User: An exposed leucine sits among charged residues on a helical patch of my target, an ABC transporter from Enorma, or possibly one domain of it.

The target sequence is: MKELSIFIDESGDVGSCSDYYLVAFVFHDQSIGITASIARYRQALSDTGLVERTFHFTPVIRGHEQYGQVDLDTRKSYLMRFQIFVEKTPFRYMVLRYRKREFSSEYMLAERIERELTSFIRDRIEFFLGYDRIKIYYDNGQQTVKHAVHQAIHTCLASSAAIYRNAVPKDYYMAQVADYVCGIELAALRYERHADGATDRRFFGDRRSFTKNYLKKIRRRLL

The starting minibinder, 92 residues long, is: MSQEERIKERLRELIRALERLGKQSEAAREIKRILKDLLEELEGASPRALRIAAAMARFVRNFLRRGDGDEEEWEEVAARLQVAFLFFREAR

How do they meet?

Expert: The structures and every change in binding described here are predictions, not measurements. The binder uses helices 3 and 4. Its Ala55, Phe59 and Ala84 surround that leucine, target Leu129, while its Ile52, Val83 and Phe87 cover target Ile125 and Cys156. Charged side chains add salt bridges and hydrogen bonds around this patch. Each variant is made from, and compared with, the incumbent, meaning the best design so far.

User: What happens with arginine in place of the binder's Ala55, on helix 3?

Expert: It scores far below the starting design. Arginine keeps alanine's contacts with target Glu126 and Leu129 and adds a hydrogen bond to the Glu126 backbone. However, binder Phe59 shifts from Leu129 to target Asp132, and binder Arg66 loses its salt bridge there. The long side chain probably disturbs the surrounding fit.

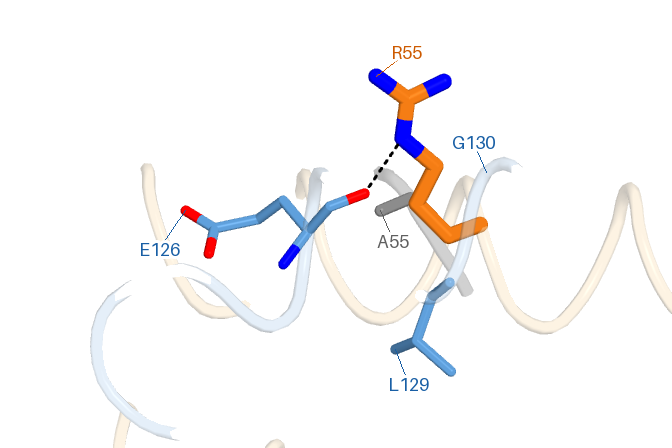
Arginine (orange) in place of Ala55 (gray), with target Glu126, Leu129 and Gly130 in blue. In every panel, a dashed line is a polar contact in that particular model; the text counts only contacts that most of the models share.

User: And asparagine in place of Glu76, on helix 4?

Expert: Predicted affinity is higher, making this the incumbent. Glutamate hydrogen-bonds with target Ser159 and Ser160, whereas asparagine keeps only the bonds to Ser160. Since contacts are lost, the benefit may come from removing a negative charge.

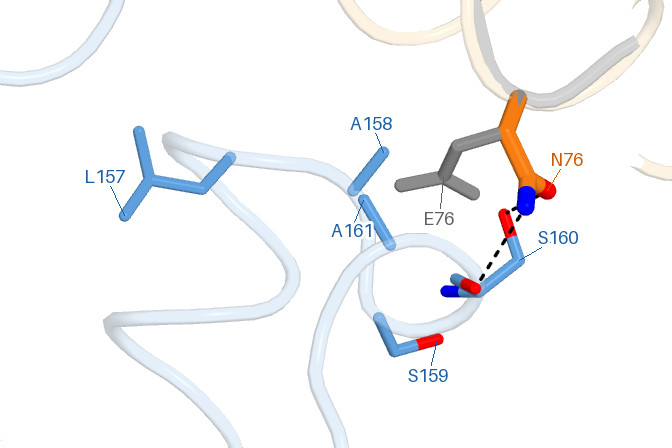
Asparagine in place of Glu76, beside the target stretch from Leu157 to Ala161.

User: What about valine in place of Arg80, a turn further along?

Expert: That brings a large predicted loss. Arginine donates hydrogen bonds to the backbone of target Phe128 and Tyr131. Valine's short, nonpolar side chain cannot, and rests against target Leu157 instead. Binder Phe59 also loses contact with target Leu129.

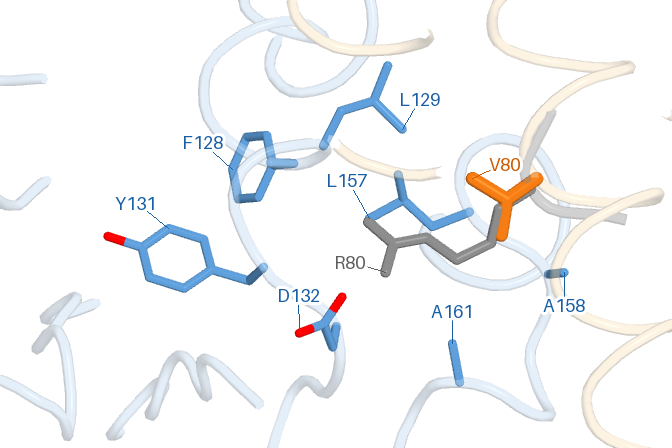
Valine in place of Arg80, with target residues including Phe128, Tyr131 and Leu157.

User: Suppose there is phenylalanine in place of Arg66 on helix 3, plus asparagine in place of Val83 on helix 4?

Expert: This variant is expected to be a much weaker binder. Phenylalanine gives up the salt bridge to target Asp132 and only grazes target Met1. Asparagine keeps valine's contact with target Cys156 and bonds to the backbone of neighboring Thr155, but puts a polar group on a greasy patch. Either replacement, or both, could be responsible.

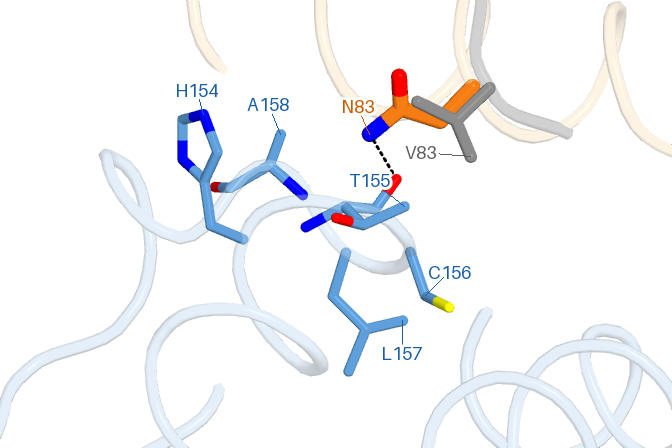
Asparagine in place of Val83, near target Thr155 and Cys156.

User: How does aspartate in place of Arg48, on helix 3, fare?

Expert: It scores below the incumbent. Arginine bonds to the backbone of target Arg122 and Asp123 and pairs with target Glu126. Aspartate makes no lasting contact, probably because it is short and shares the charge of those acidic residues.

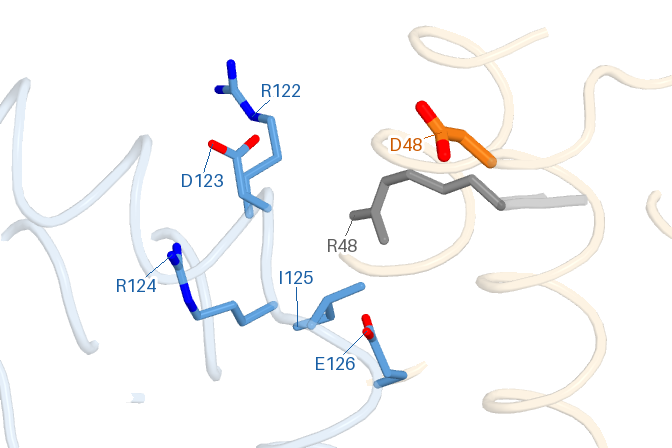
Aspartate in place of Arg48, with the target stretch from Arg122 to Glu126.

User: What does isoleucine in place of Phe59, on the same helix, do?

Expert: Predicted affinity is far lower. Phenylalanine lies against target Leu129, which isoleucine scarcely reaches. Binder Ala55 loses target Glu126, and binder Arg80 trades its bond to target Phe128 for a salt bridge with Asp132. Being hydrophobic is apparently not enough without the ring's reach.

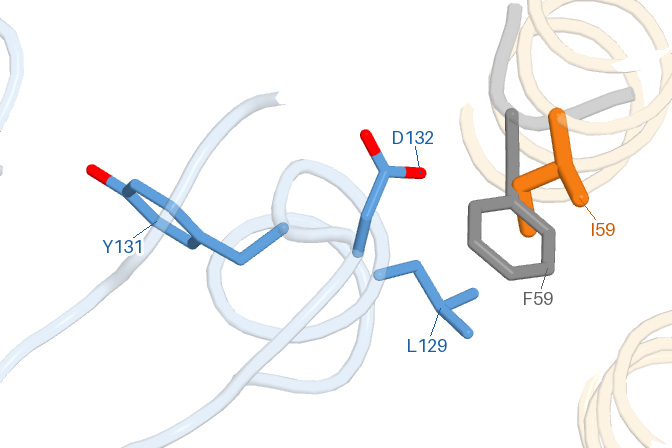
Isoleucine in place of Phe59, with target Leu129, Tyr131 and Asp132.

User: And tyrosine in place of Phe87, on helix 4?

Expert: By the model, it is less likely to bind. The ring still meets target Arg122 and Ile125 but loses Cys156. Accommodating the added hydroxyl may move it away from that nonpolar contact.

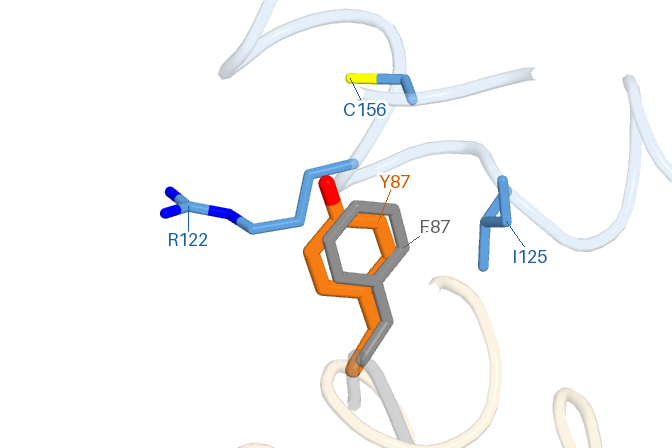
Tyrosine in place of Phe87, with target Arg122, Ile125 and Cys156.

User: What about tyrosine in place of Arg66?

Expert: That is a predicted loss. Arginine lies against target Met1 and forms a salt bridge with Asp132, while tyrosine just brushes Met1. An uncharged ring seems a poor substitute for the ion pair.

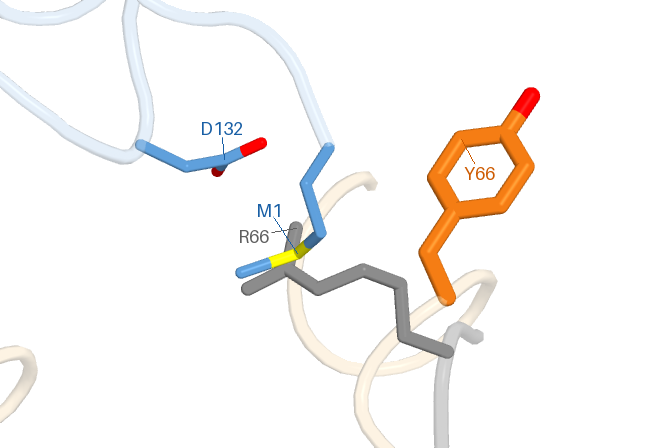
Tyrosine in place of Arg66, with target Met1 and Asp132.

User: Consider histidine in place of Asn76, together with alanine in place of Leu81, both on helix 4.

Expert: Predicted affinity is about the same, so the incumbent stays. Histidine still hydrogen-bonds to target Ser160, exchanging the backbone bond for close packing, and binder Arg51 settles against target Glu126. Neither residue at binder position 81 steadily touches the target. The replacements could be individually neutral or could offset each other.

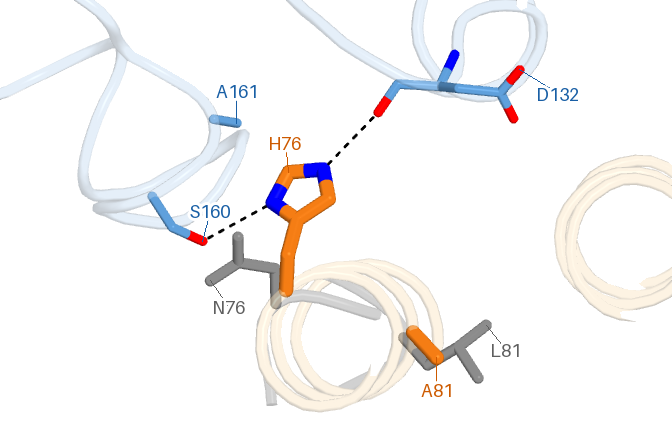
Histidine in place of Asn76 and alanine in place of Leu81, with target Asp132, Ser160 and Ala161.

User: And tyrosine in place of Asn76?

Expert: It scores above the incumbent and takes over. The hydrogen bonds to target Ser160 give way to light contacts with target Asp132, Arg133, Ile134, Leu157 and Ala158, and binder Arg80 now rests against Ala158. The ring may cover this surface better, though such faint contacts do not fully explain the gain.

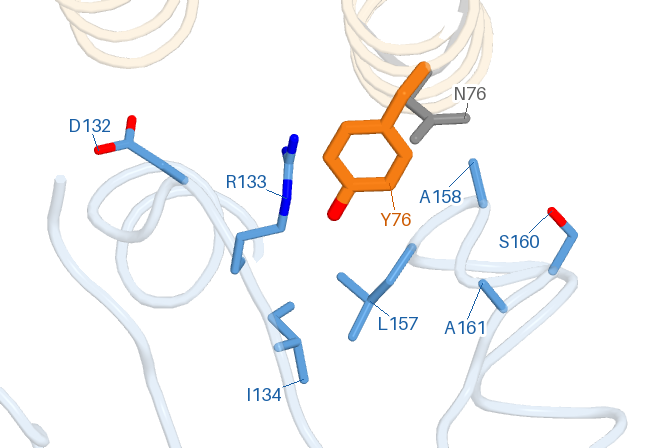
Tyrosine in place of Asn76, with target residues including Asp132, Ile134, Ala158 and Ser160.

User: What comes of methionine in place of Ala55 with serine in place of Phe87?

Expert: The pair gives a large predicted loss. Methionine touches target Glu126 and Leu129, as alanine does. Serine keeps target Ile125 and bonds to the Arg122 backbone, but lacks the ring's packing against Arg122 and Cys156. Binder Glu90 loses its salt bridge to Arg122, and binder Arg66 leaves target Met1. The cost cannot be assigned to either replacement alone.

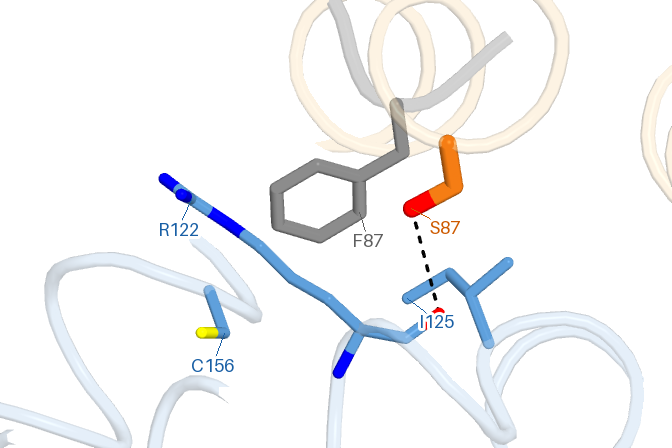
Serine in place of Phe87, with target Arg122, Ile125 and Cys156.

User: What about glycine in place of Phe87, by itself?

Expert: This is far less likely to bind, by the model. The ring's contacts with target Arg122, Ile125 and Cys156 vanish, as does the salt bridge from binder Glu90, although binder Tyr76 settles against target Ala158. Glycine probably leaves the patch uncovered and may also loosen the helix.

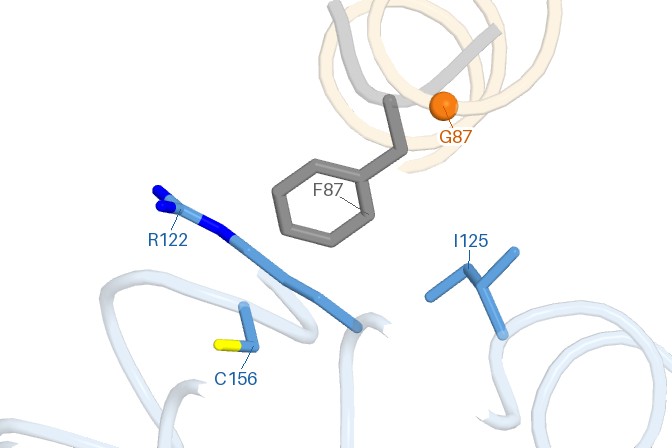
Glycine in place of Phe87, with target Arg122, Ile125 and Cys156.

User: How does alanine in place of Leu14, on helix 1, compare?

Expert: Predicted affinity is lower. Neither residue has a stable contact with the target, so the interface offers no explanation. Leucine may help support the binder's own fold.

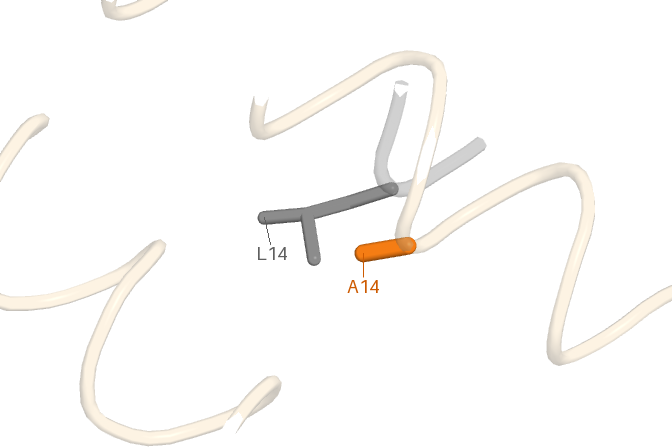
Alanine in place of Leu14, with no target residue near enough to show.

User: And lysine in place of Arg80?

Expert: It scores far below the incumbent. Arginine bonds to the backbone of target Phe128 and Tyr131 and lies against Leu157 and Ala158. The lysine variant cannot be placed reliably, so its contacts are unknown. Charge alone seems insufficient, perhaps because arginine's flat guanidinium group offers a spread of hydrogen-bond donors that neither lysine nor valine matches.

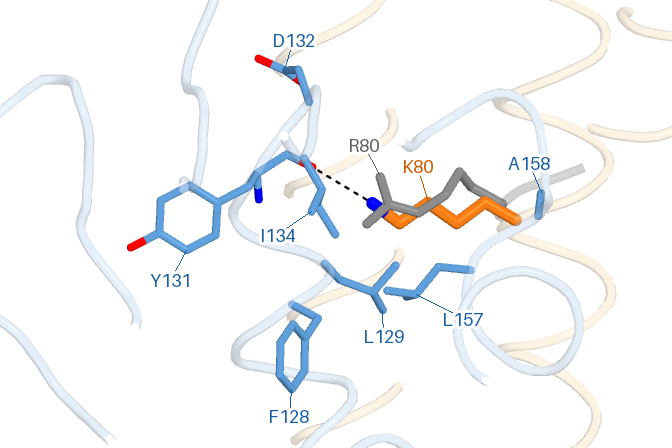
Lysine in place of Arg80, with target residues including Phe128, Tyr131, Leu157 and Ala158.

User: What does methionine in place of Arg66 do?

Expert: A much weaker binder is expected. Methionine preserves the contact with target Met1 but loses Asp132. Phenylalanine and tyrosine also forfeit that salt bridge, which suggests it is arginine's main contribution here.

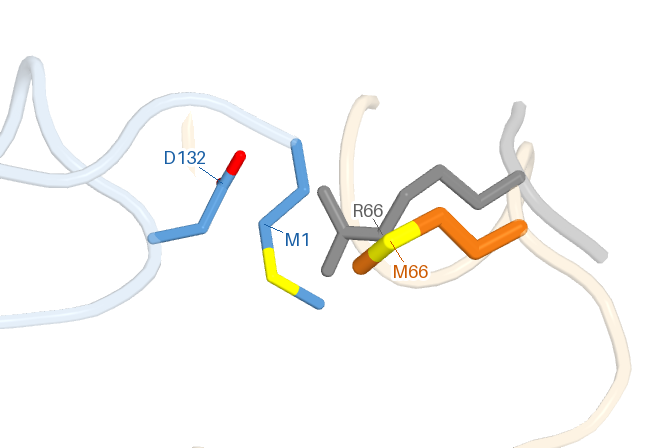
Methionine in place of Arg66, with target Met1 and Asp132.

User: How about tyrosine in place of Arg51 on helix 3, with tryptophan in place of Phe88 on helix 4?

Expert: Together they give a predicted gain, and both enter the incumbent. Tyrosine lies against target Glu126, where arginine forms a salt bridge. Exposed ion pairs often contribute little, so a ring may serve as well or better. Binder position 88 makes no consistent target contact either way, but tryptophan could act through the fold, so neither replacement gets sole credit.

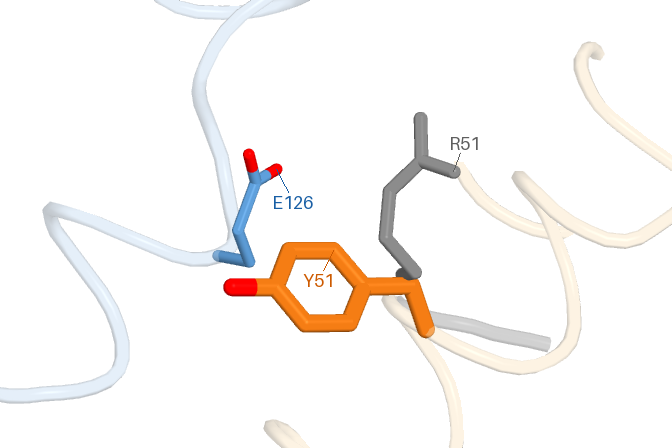
Tyrosine in place of Arg51, beside target Glu126.

User: And arginine in place of Tyr51, with glutamate in place of Tyr76?

Expert: Predicted affinity is far lower. Arginine regains its salt bridge with target Glu126, glutamate bonds to target Ser160 instead of touching Ala158, and binder Arg48 again lies against target Asp123. These contacts apparently do not make up for the rings. This variant is the starting design plus Trp88, so at least one tyrosine matters, though their shares are unresolved.

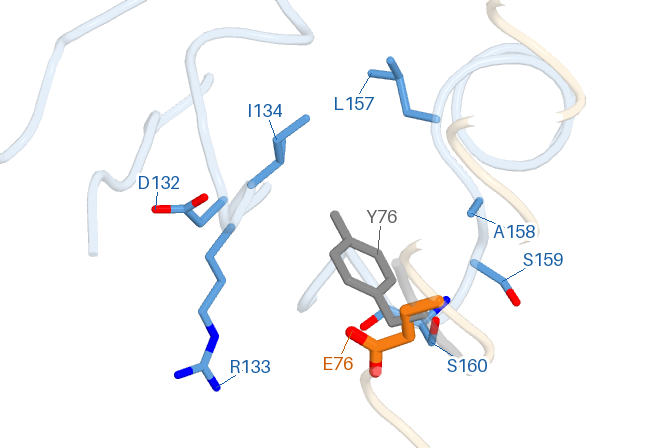
Glutamate in place of Tyr76, with target residues including Asp132, Ala158 and Ser160.

User: Which design is best overall?

Expert: The best carries tyrosine in place of Arg51, tyrosine in place of Glu76 and tryptophan in place of Phe88. It scores far above the start, and its interface is predicted with confidence.

Its sequence is: MSQEERIKERLRELIRALERLGKQSEAAREIKRILKDLLEELEGASPRALYIAAAMARFVRNFLRRGDGDEEEWEYVAARLQVAFLFWREAR

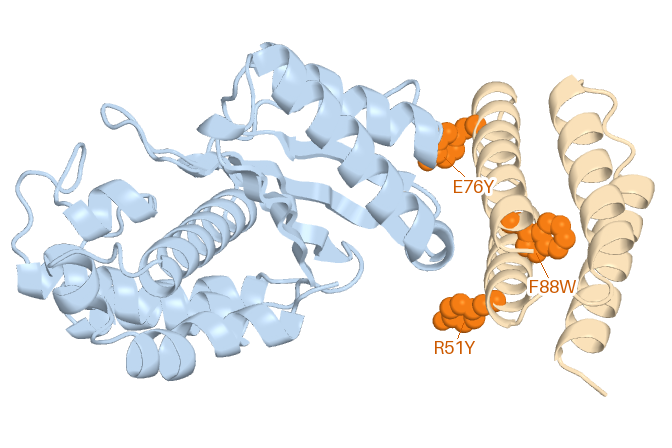
The whole final complex, with the target pale blue, the binder pale orange and the side chains that differ from the start as orange spheres.

User: What does this target want from a binder?

Expert: The predictions favor a nonpolar center, with binder Phe59 on target Leu129 and binder Phe87 across target Arg122, Ile125 and Cys156. A small residue seems to suit binder position 55. The binder's Ile52, Val83, Ala84 and Glu90 also make contacts, though no variant tests them individually.

Around that center, the predictions favor arginine at binder position 80 for the backbone of target Phe128 and Tyr131, at 66 for target Asp132, and at 48 for the acidic stretch around target Asp123 and Glu126. Tyrosine is the preferred residue among those tried at binder position 76, and Tyr51 is favored in combination with Trp88.

They argue against shrinking either central phenylalanine, adding a hydroxyl at 87, putting arginine at 55 or trimming binder Leu14, even though it lies away from the interface. They also disfavor replacing the three anchoring arginines, and at position 80 even lysine brings a large predicted loss.